Target, pyruvate synthase (possibly a single domain of it): MYEIIIYGRGGQGAKIGGEIIAKSALLEGKFIQAFPEYGPERRGAPTTAFVRISDKEIRIHEPIKKPDCVIVLDDSVLEQIQYKNCVGIVNTKNKKKIFKKTWCIDANKLSYDIFGRVIPNTVMMGGFVKATSKIKLDSLLSVIKNIFGRKYNKEITDKNIELVKRGFNEITEINSQQNN

Starting design, a 72-residue minibinder: MSEEVVREIMKMIRLSPKGKFTFNGKKNLTEEEREIAEKAISIVFADGFREYAEKHPDDEIVRYMLEKVKAQ

The predicted pose of the binder on its target:
């Protein structure tokens, strides 16, 4: 079983990220557990989403305490993340090792350059697929087409597909960069 | 979307009052079965299951999900 926590701000990014991952895993025939922020909303707290992916029945009812992967959509929340003994997928311009295994991309700059807006969510989903291989890129792209195609026009949908692909291709592991 | 297929997929779903969604289904879903499960996920991740249910009281999937919340 693979446990994921997504941290963000603004209330939209972490929930959308959780939905995308859950639907991608569902498309691949996985069993999933997905839920919004654990516990009551608190002032200044990050917005969170939680996803479990398994090849076997999920019977756990407990909160995720020690995730296998953390996705950080906004690096301003890093100080509020206590458990870092896992894979970290971090949106940051300050690329340094923060988690046991750390993958970084400046999704804010990348999304602004492509879209004219800072929209890191789909970039970070591409990065997640590259770093962990827990879902397939094709599954992720199919889900993005479905979610965004129902809500937005073709241009916006195609740009989000590009953001996913750029995230997948451009995210780097900090140790990987040090060893090259 | 057949009511029988909706009912069968809903048996594979657990949903808590706080919106914890669990799908312990089969690995080889038909397109119709997958679309039902995907819609349930979308509802869970909307602006809150209760707000979505209030806006869509006649939605078949919403009605089944409300029953699951009451049973738990």
């Amino acid at each position: 079983m693979y446990e994921i926590i997504i941290y963000g701000r603004g209330g939209q990014g972490a929930k959308i990220g959780g939905e995308i991952i859950a639907k991608s895993a569902l498309l691949e025939g996985k069993f999933i557990q997905a839920f919004p922020e654990y516990g009551p909303e608190r002032r200044g707290a990050p917005t969170t989403a939680f996803v479990r992916i398994s090849d076997k029945e999920i019977r756990i009812h407990e909160p995720i305490k020690k995730p296998d992967c953390v996705i950080v959509l906004d690096d301003s929340v890093l100080e509020q993340i206590q458990y870092k003994n896992c894979v970290g997928i971090v949106n940051t311009k300050n690329k340094k090792k923060i988690f046991k295994k750390t993958w970084c991309i400046d999704a804010n700059k990348l999304s602004y350059d492509i879209f004219g807006r800072v929209i890191p969510n789909t970039v970070m989903m591409g990065g997640f697929v590259k770093a962990t291989s827990k879902i397939k890129l094709d599954s992720l792209l199919s889900v993005i087409k479905n979610i965004f195609g129902r809500k937005y026009n073709k241009e916006i949908t195609d740009k989000n597909i590009e953001l996913v692909k750029r995230g997948f291709n451009e995210i780097t592991e900090i140790n990987s960069q040090q060893n090259n | 979307m057949s009511e029988e297929v909706v009912r069968e997929i809903m048996k594979m779903i657990r949903l808590s009052p706080k919106g914890k969604f669990t799908f312990n289904g089969k690995k080889n879903l038909t397109e119709e079965e997958r679309e039902i499960a995907e819609k349930a996920i979308s509802i869970v991740f909307a602006d809150g299951f209760r707000e979505y249910a209030e806006k869509h009281p006649d939605d078949e999937i919403v009605r089944y999900m409300l029953e699951k919340v009451k049973a738990q």

The site combines an exposed strand edge on the target, around I32 to F35, with a neighbouring helix that runs through K15 to L27. The binder's second strand pairs with that edge, with backbone hydrogen bonds from F21 to target A34 and from F23 to target I32. The following loop brings binder N24 to target E57 and I58, while the binder's second helix lays E38, I41, S42 and F45 along the target helix.

All structures and binding effects here are model predictions, so experiments might show something different.

## Variant 1: S42N

With S42N, predicted binding goes down from that of the starting design, our incumbent. On the binder's second helix, S42 hydrogen-bonds to target E19 and K23, whereas asparagine keeps only the bond to K23. The pose also shifts, and binder K20 loses target Q33, F35 and H61 as other strand contacts form. The small hydroxyl probably fits between the two charged side chains better than a longer amide.

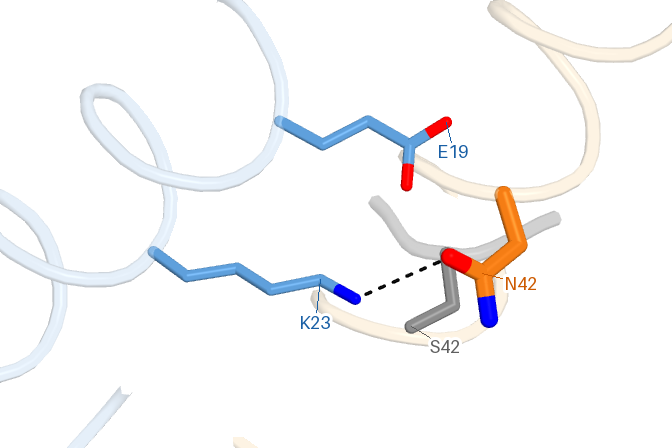
S42N beside target E19 and K23, with the old side chain in gray, the new one in orange and target residues in blue. The close-ups each come from a single predicted structure, whose polar contacts are dashed; the discussion ignores those that don't recur across predictions.

## Variant 2: N24L

With N24L in place, modelled binding is weaker than for the incumbent. In the binder's loop, N24 rests against target E57 and hydrogen-bonds to the backbone of target I58. Leucine is similar in size but cannot make that bond, and it only grazes target F31 and E57. Losing this polar anchor is a plausible cause.

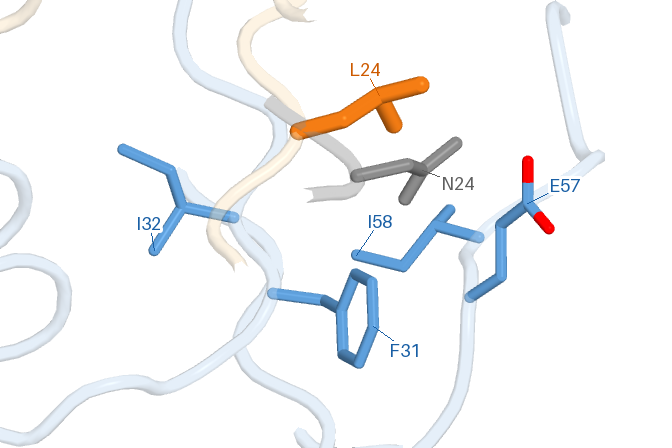
N24L with target F31, I32, E57 and I58.

## Variant 3: F23N

F23N is likely a setback for predicted binding. The ring of binder F23 lies against target L26 and I32, where helix meets strand. Asparagine keeps the strand pairing, touches target L26 and F31, and adds hydrogen bonds to the target backbone at K30 and I32. These apparently do not make up for removing a large nonpolar group from a hydrophobic patch.

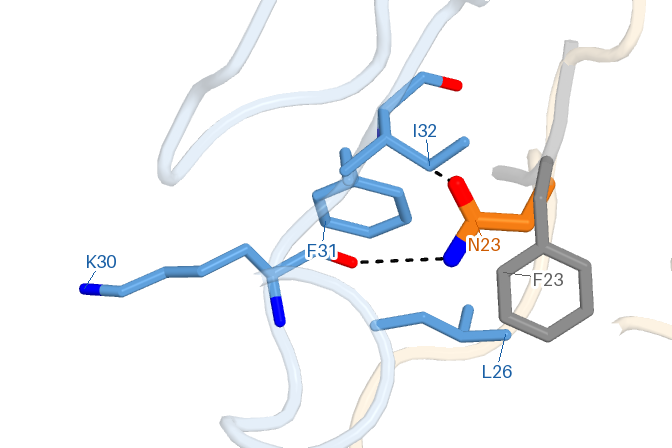
F23N with target L26, K30, F31 and I32.

## Variant 4: N24Q and G25P

The variant carrying N24Q and G25P is compared with the incumbent, and its computed binding is judged about equivalent. Glutamine preserves the loop's hydrogen bond to target I58 and adds contact with target F31. Proline settles against target K30 and F31, where glycine only skimmed F31. The extra contact brings no net gain, and the starting design stays.

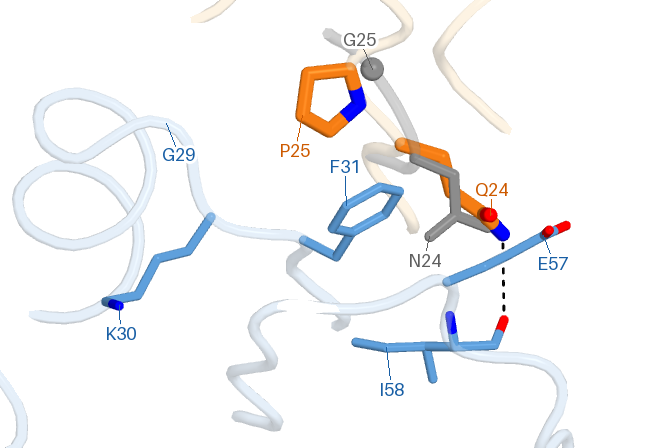
N24Q and G25P with target G29, K30, F31, E57 and I58.

## Variant 5: F23I and D47N

When F23I and D47N go in together, predicted binding falls sharply. Isoleucine still meets target L26 and I32, but the binder's helix loosens: A37 and E38 lose target L26, and I41 loses target A22. Binder loop position 47 merely trades a faint contact with target K15 for one with Q12. A beta-branched side chain may be a poor substitute for the ring, though the two swaps are not separated here.

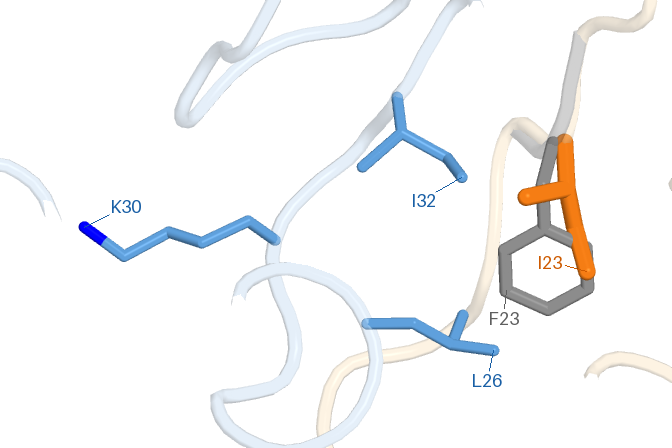
F23I with target L26, K30 and I32.

## Variant 6: K27Q

With K27Q in place, expected binding is about the same as for the incumbent. In the binder's loop, lysine hardly reaches target G29, while glutamine sits closer against it. Neither this contact nor the lost charge seems to matter much, and the swap is not kept.

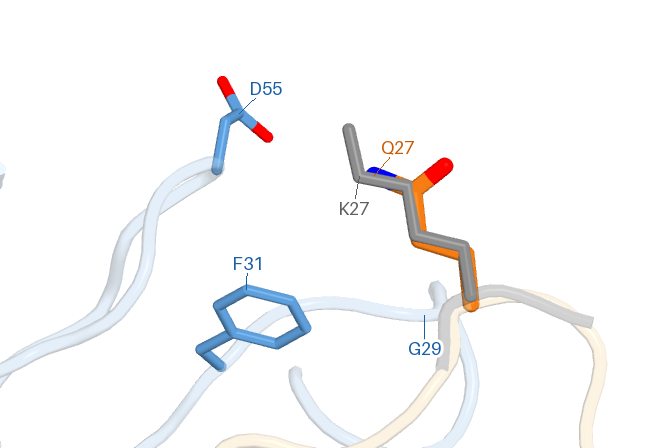
K27Q with target G29, F31 and D55.

## Variant 7: E38D and F45W

The pairing of E38D and F45W is a predicted setback. On the binder's helix, the shorter aspartate forms a salt bridge with target K23 but no longer reaches target L26. Tryptophan covers the same target residues as phenylalanine (K15, G18, E19, A34 and F35) and adds hydrogen bonding to K15. Meanwhile, binder I41 loses target A22, and binder A46 loses its bond to target K15. The larger ring may nudge the helix, but either swap could be responsible.

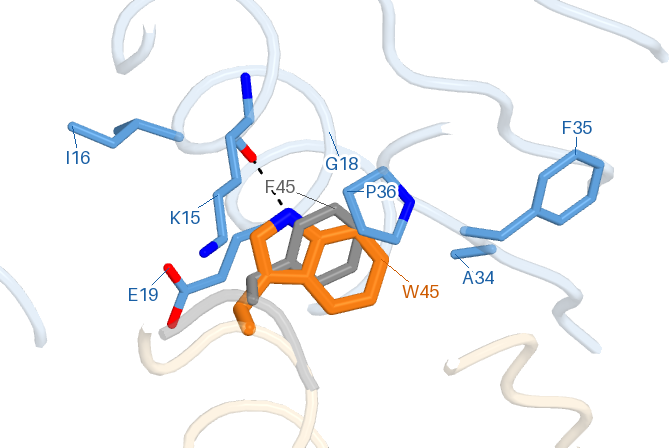
F45W with target K15, G18, E19, A34, F35 and their neighbours.

## Variant 8: F23V

Set against the incumbent, the F23V variant is judged far worse in modelled binding. Valine still touches target I32, but loses both the backbone hydrogen bond to it and the contact with target L26. It appears too short to span the gap from target strand to target helix, and the strand pairing may depend on that support.

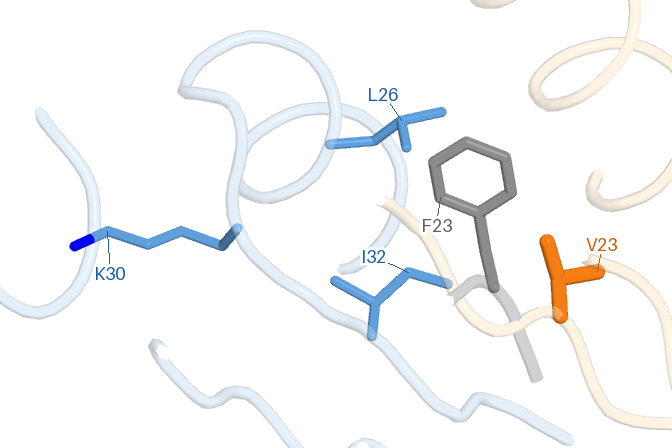
F23V with target L26, K30 and I32.

## Variant 9: G25A and L29E

With G25A and L29E, computed binding drops steeply. In the incumbent, these binder loop residues only brush the target, G25 at F31 and L29 at L26. The variant cannot be placed reliably on the target, so there are no new contacts to explain the drop or assign it to either swap.

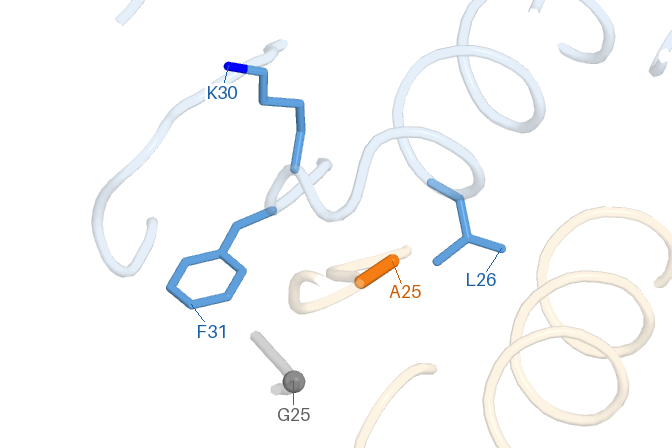
G25A, with the variant laid onto the earlier design's pose, near target L26, K30 and F31.

## Variant 10: G25P

With G25P alone, predicted binding is stronger than for the incumbent. Glycine's glancing contact with target F31 gives way to a proline ring seated against target K30 and F31, although binder F21 loses touch with target I32. Proline probably helps by adding nonpolar surface and stiffening the loop. Comparison with variant 4 suggests that N24Q cancels this benefit. G25P is carried forward in the new incumbent.

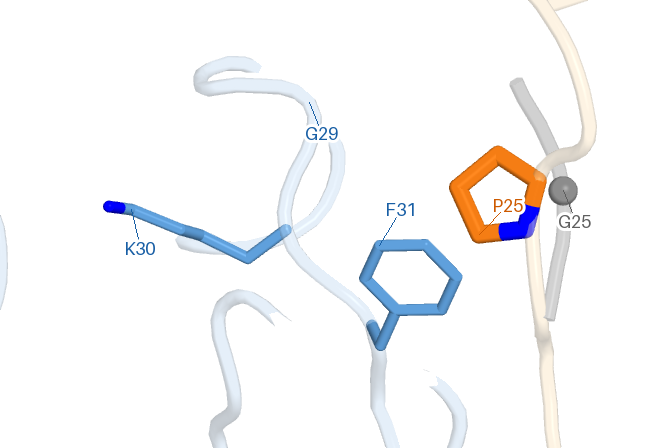
G25P with target G29, K30 and F31.

## Variant 11: T22I and D47Y

Adding T22I and D47Y is likely a large setback for modelled binding. On the binder's pairing strand, T22 hydrogen-bonds to target Q33, while isoleucine can only lean against it. Tyrosine at binder position 47 finds no lasting partner, and neighbouring A46 loses its backbone bond to target K15. The lost hydrogen bonds could explain the decline, but neither swap is tested alone.

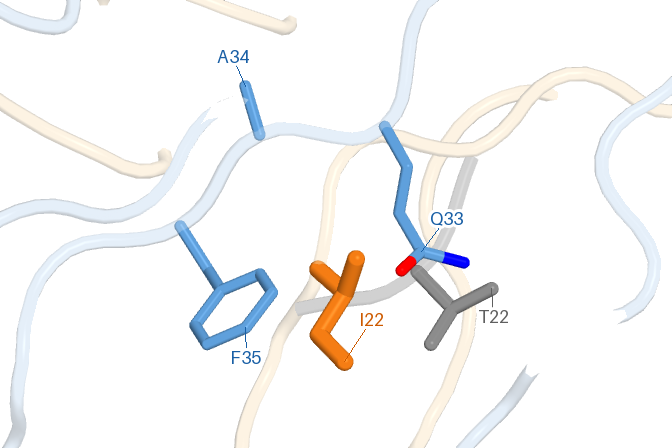
T22I, with the old binder laid onto the new pose, near target Q33, A34 and F35.

## Variant 12: F23L

The F23L variant is weighed against the incumbent, and its predicted binding comes out worse. Leucine retains the contact with target L26 and the backbone bond to target I32. Farther away, target K15 exchanges its hydrogen bond to binder A46 for a salt bridge with binder D47. These contacts do not readily explain the result, though a flat ring may fill the space better.

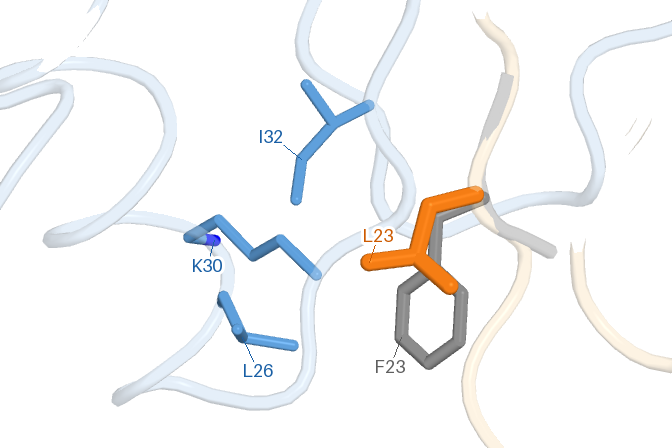
F23L with target L26, K30 and I32.

## Variant 13: F21L and K26Y

With F21L and K26Y, expected binding goes up. Binder position 21 keeps its backbone bond to target A34, and loop position 26 has no stable target contact before or after. Elsewhere, binder F23 and I41 both gain contact with target I32, while a few contacts lapse, including that of binder P25 with target K30. The benefit may be indirect, through a resettling of strand and helix, and cannot be credited to either swap alone. Both join G25P in the incumbent.

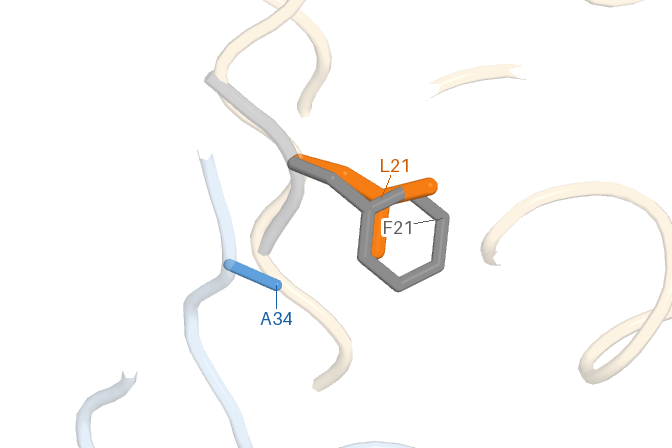
F21L with target A34.

## Variant 14: N24W and F45Y

With N24W and F45Y in place, computed binding is much weaker than for the incumbent. Tryptophan keeps the loop's bond to target I58 but loses target E57. Tyrosine keeps the contacts of binder F45 and adds hydrogen bonds to the target backbone at F35 and F50. Binder T22 and I41 lose target I58 and I32, respectively. Bulk in the loop or the cost of burying a hydroxyl could be to blame.

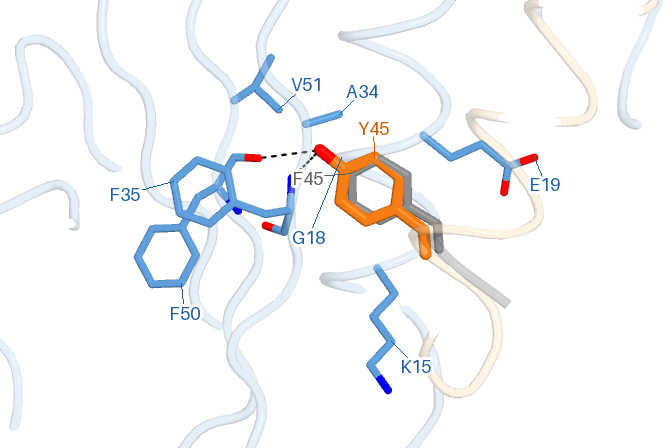
F45Y with target K15, G18, E19, A34, F35, F50 and V51.

## Variant 15: F23L

F23L, now on the incumbent that carries F21L and K26Y, is a predicted setback. Leucine reproduces the ring's contacts with target L26 and I32, and binder P25 regains target K30. However, R34 and I41 on the binder's helix both lose target L26, which hints that phenylalanine also helps seat the helix. The swap is dropped.

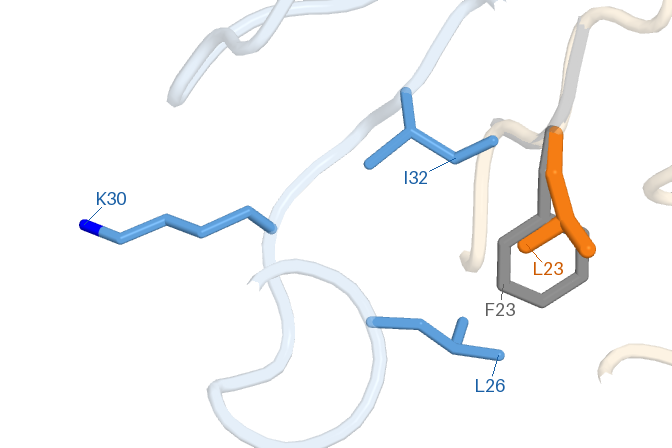
F23L beside target L26, K30 and I32.

## The resulting design

The best design is variant 13, which carries F21L, G25P and K26Y: MSEEVVREIMKMIRLSPKGKLTFNPYKNLTEEEREIAEKAISIVFADGFREYAEKHPDDEIVRYMLEKVKAQ

It is predicted to bind far better than the starting design, and its interface is modelled with confidence.

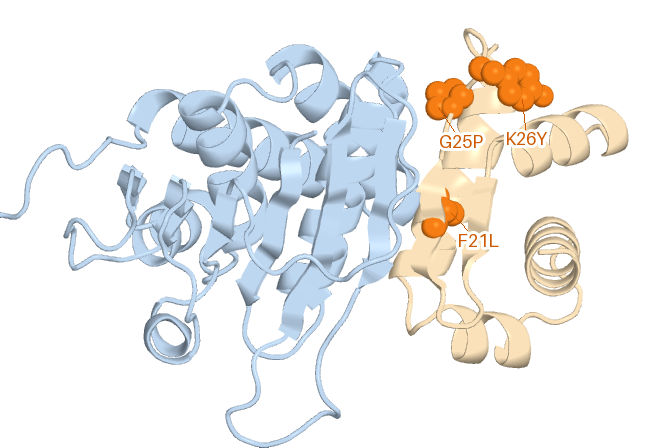
The whole final complex, with the target in pale blue, the binder in pale orange and the side chains from F21L, G25P and K26Y as orange spheres.

## What this target wants

The predictions favor a binder strand paired with target I32 and A34, alongside a helix that covers target K15 to L27. The clearest preference is for phenylalanine at binder position 23, bridging target L26 and I32. Asparagine and leucine fare worse there and valine far worse, as does isoleucine in a double swap. In the binder's loop, proline is favored at 25, against target F31. Binder L21 and Y26 are favored as a pair, for reasons that remain unclear.

Compact polar side chains suit the flanking binder positions: S42 for target E19 and K23, N24 for the backbone of target I58, and probably T22 for target Q33. On the binder's helix, I41 and F45 supply broad nonpolar contact, although I41 is never varied and F45 changes only in double swaps.

The predictions argue against shrinking binder F23, removing those polar anchors or, more tentatively, enlarging binder F45. Extra hydrogen bonds alone are a poor guide, since several variants gain them and still decline in predicted binding.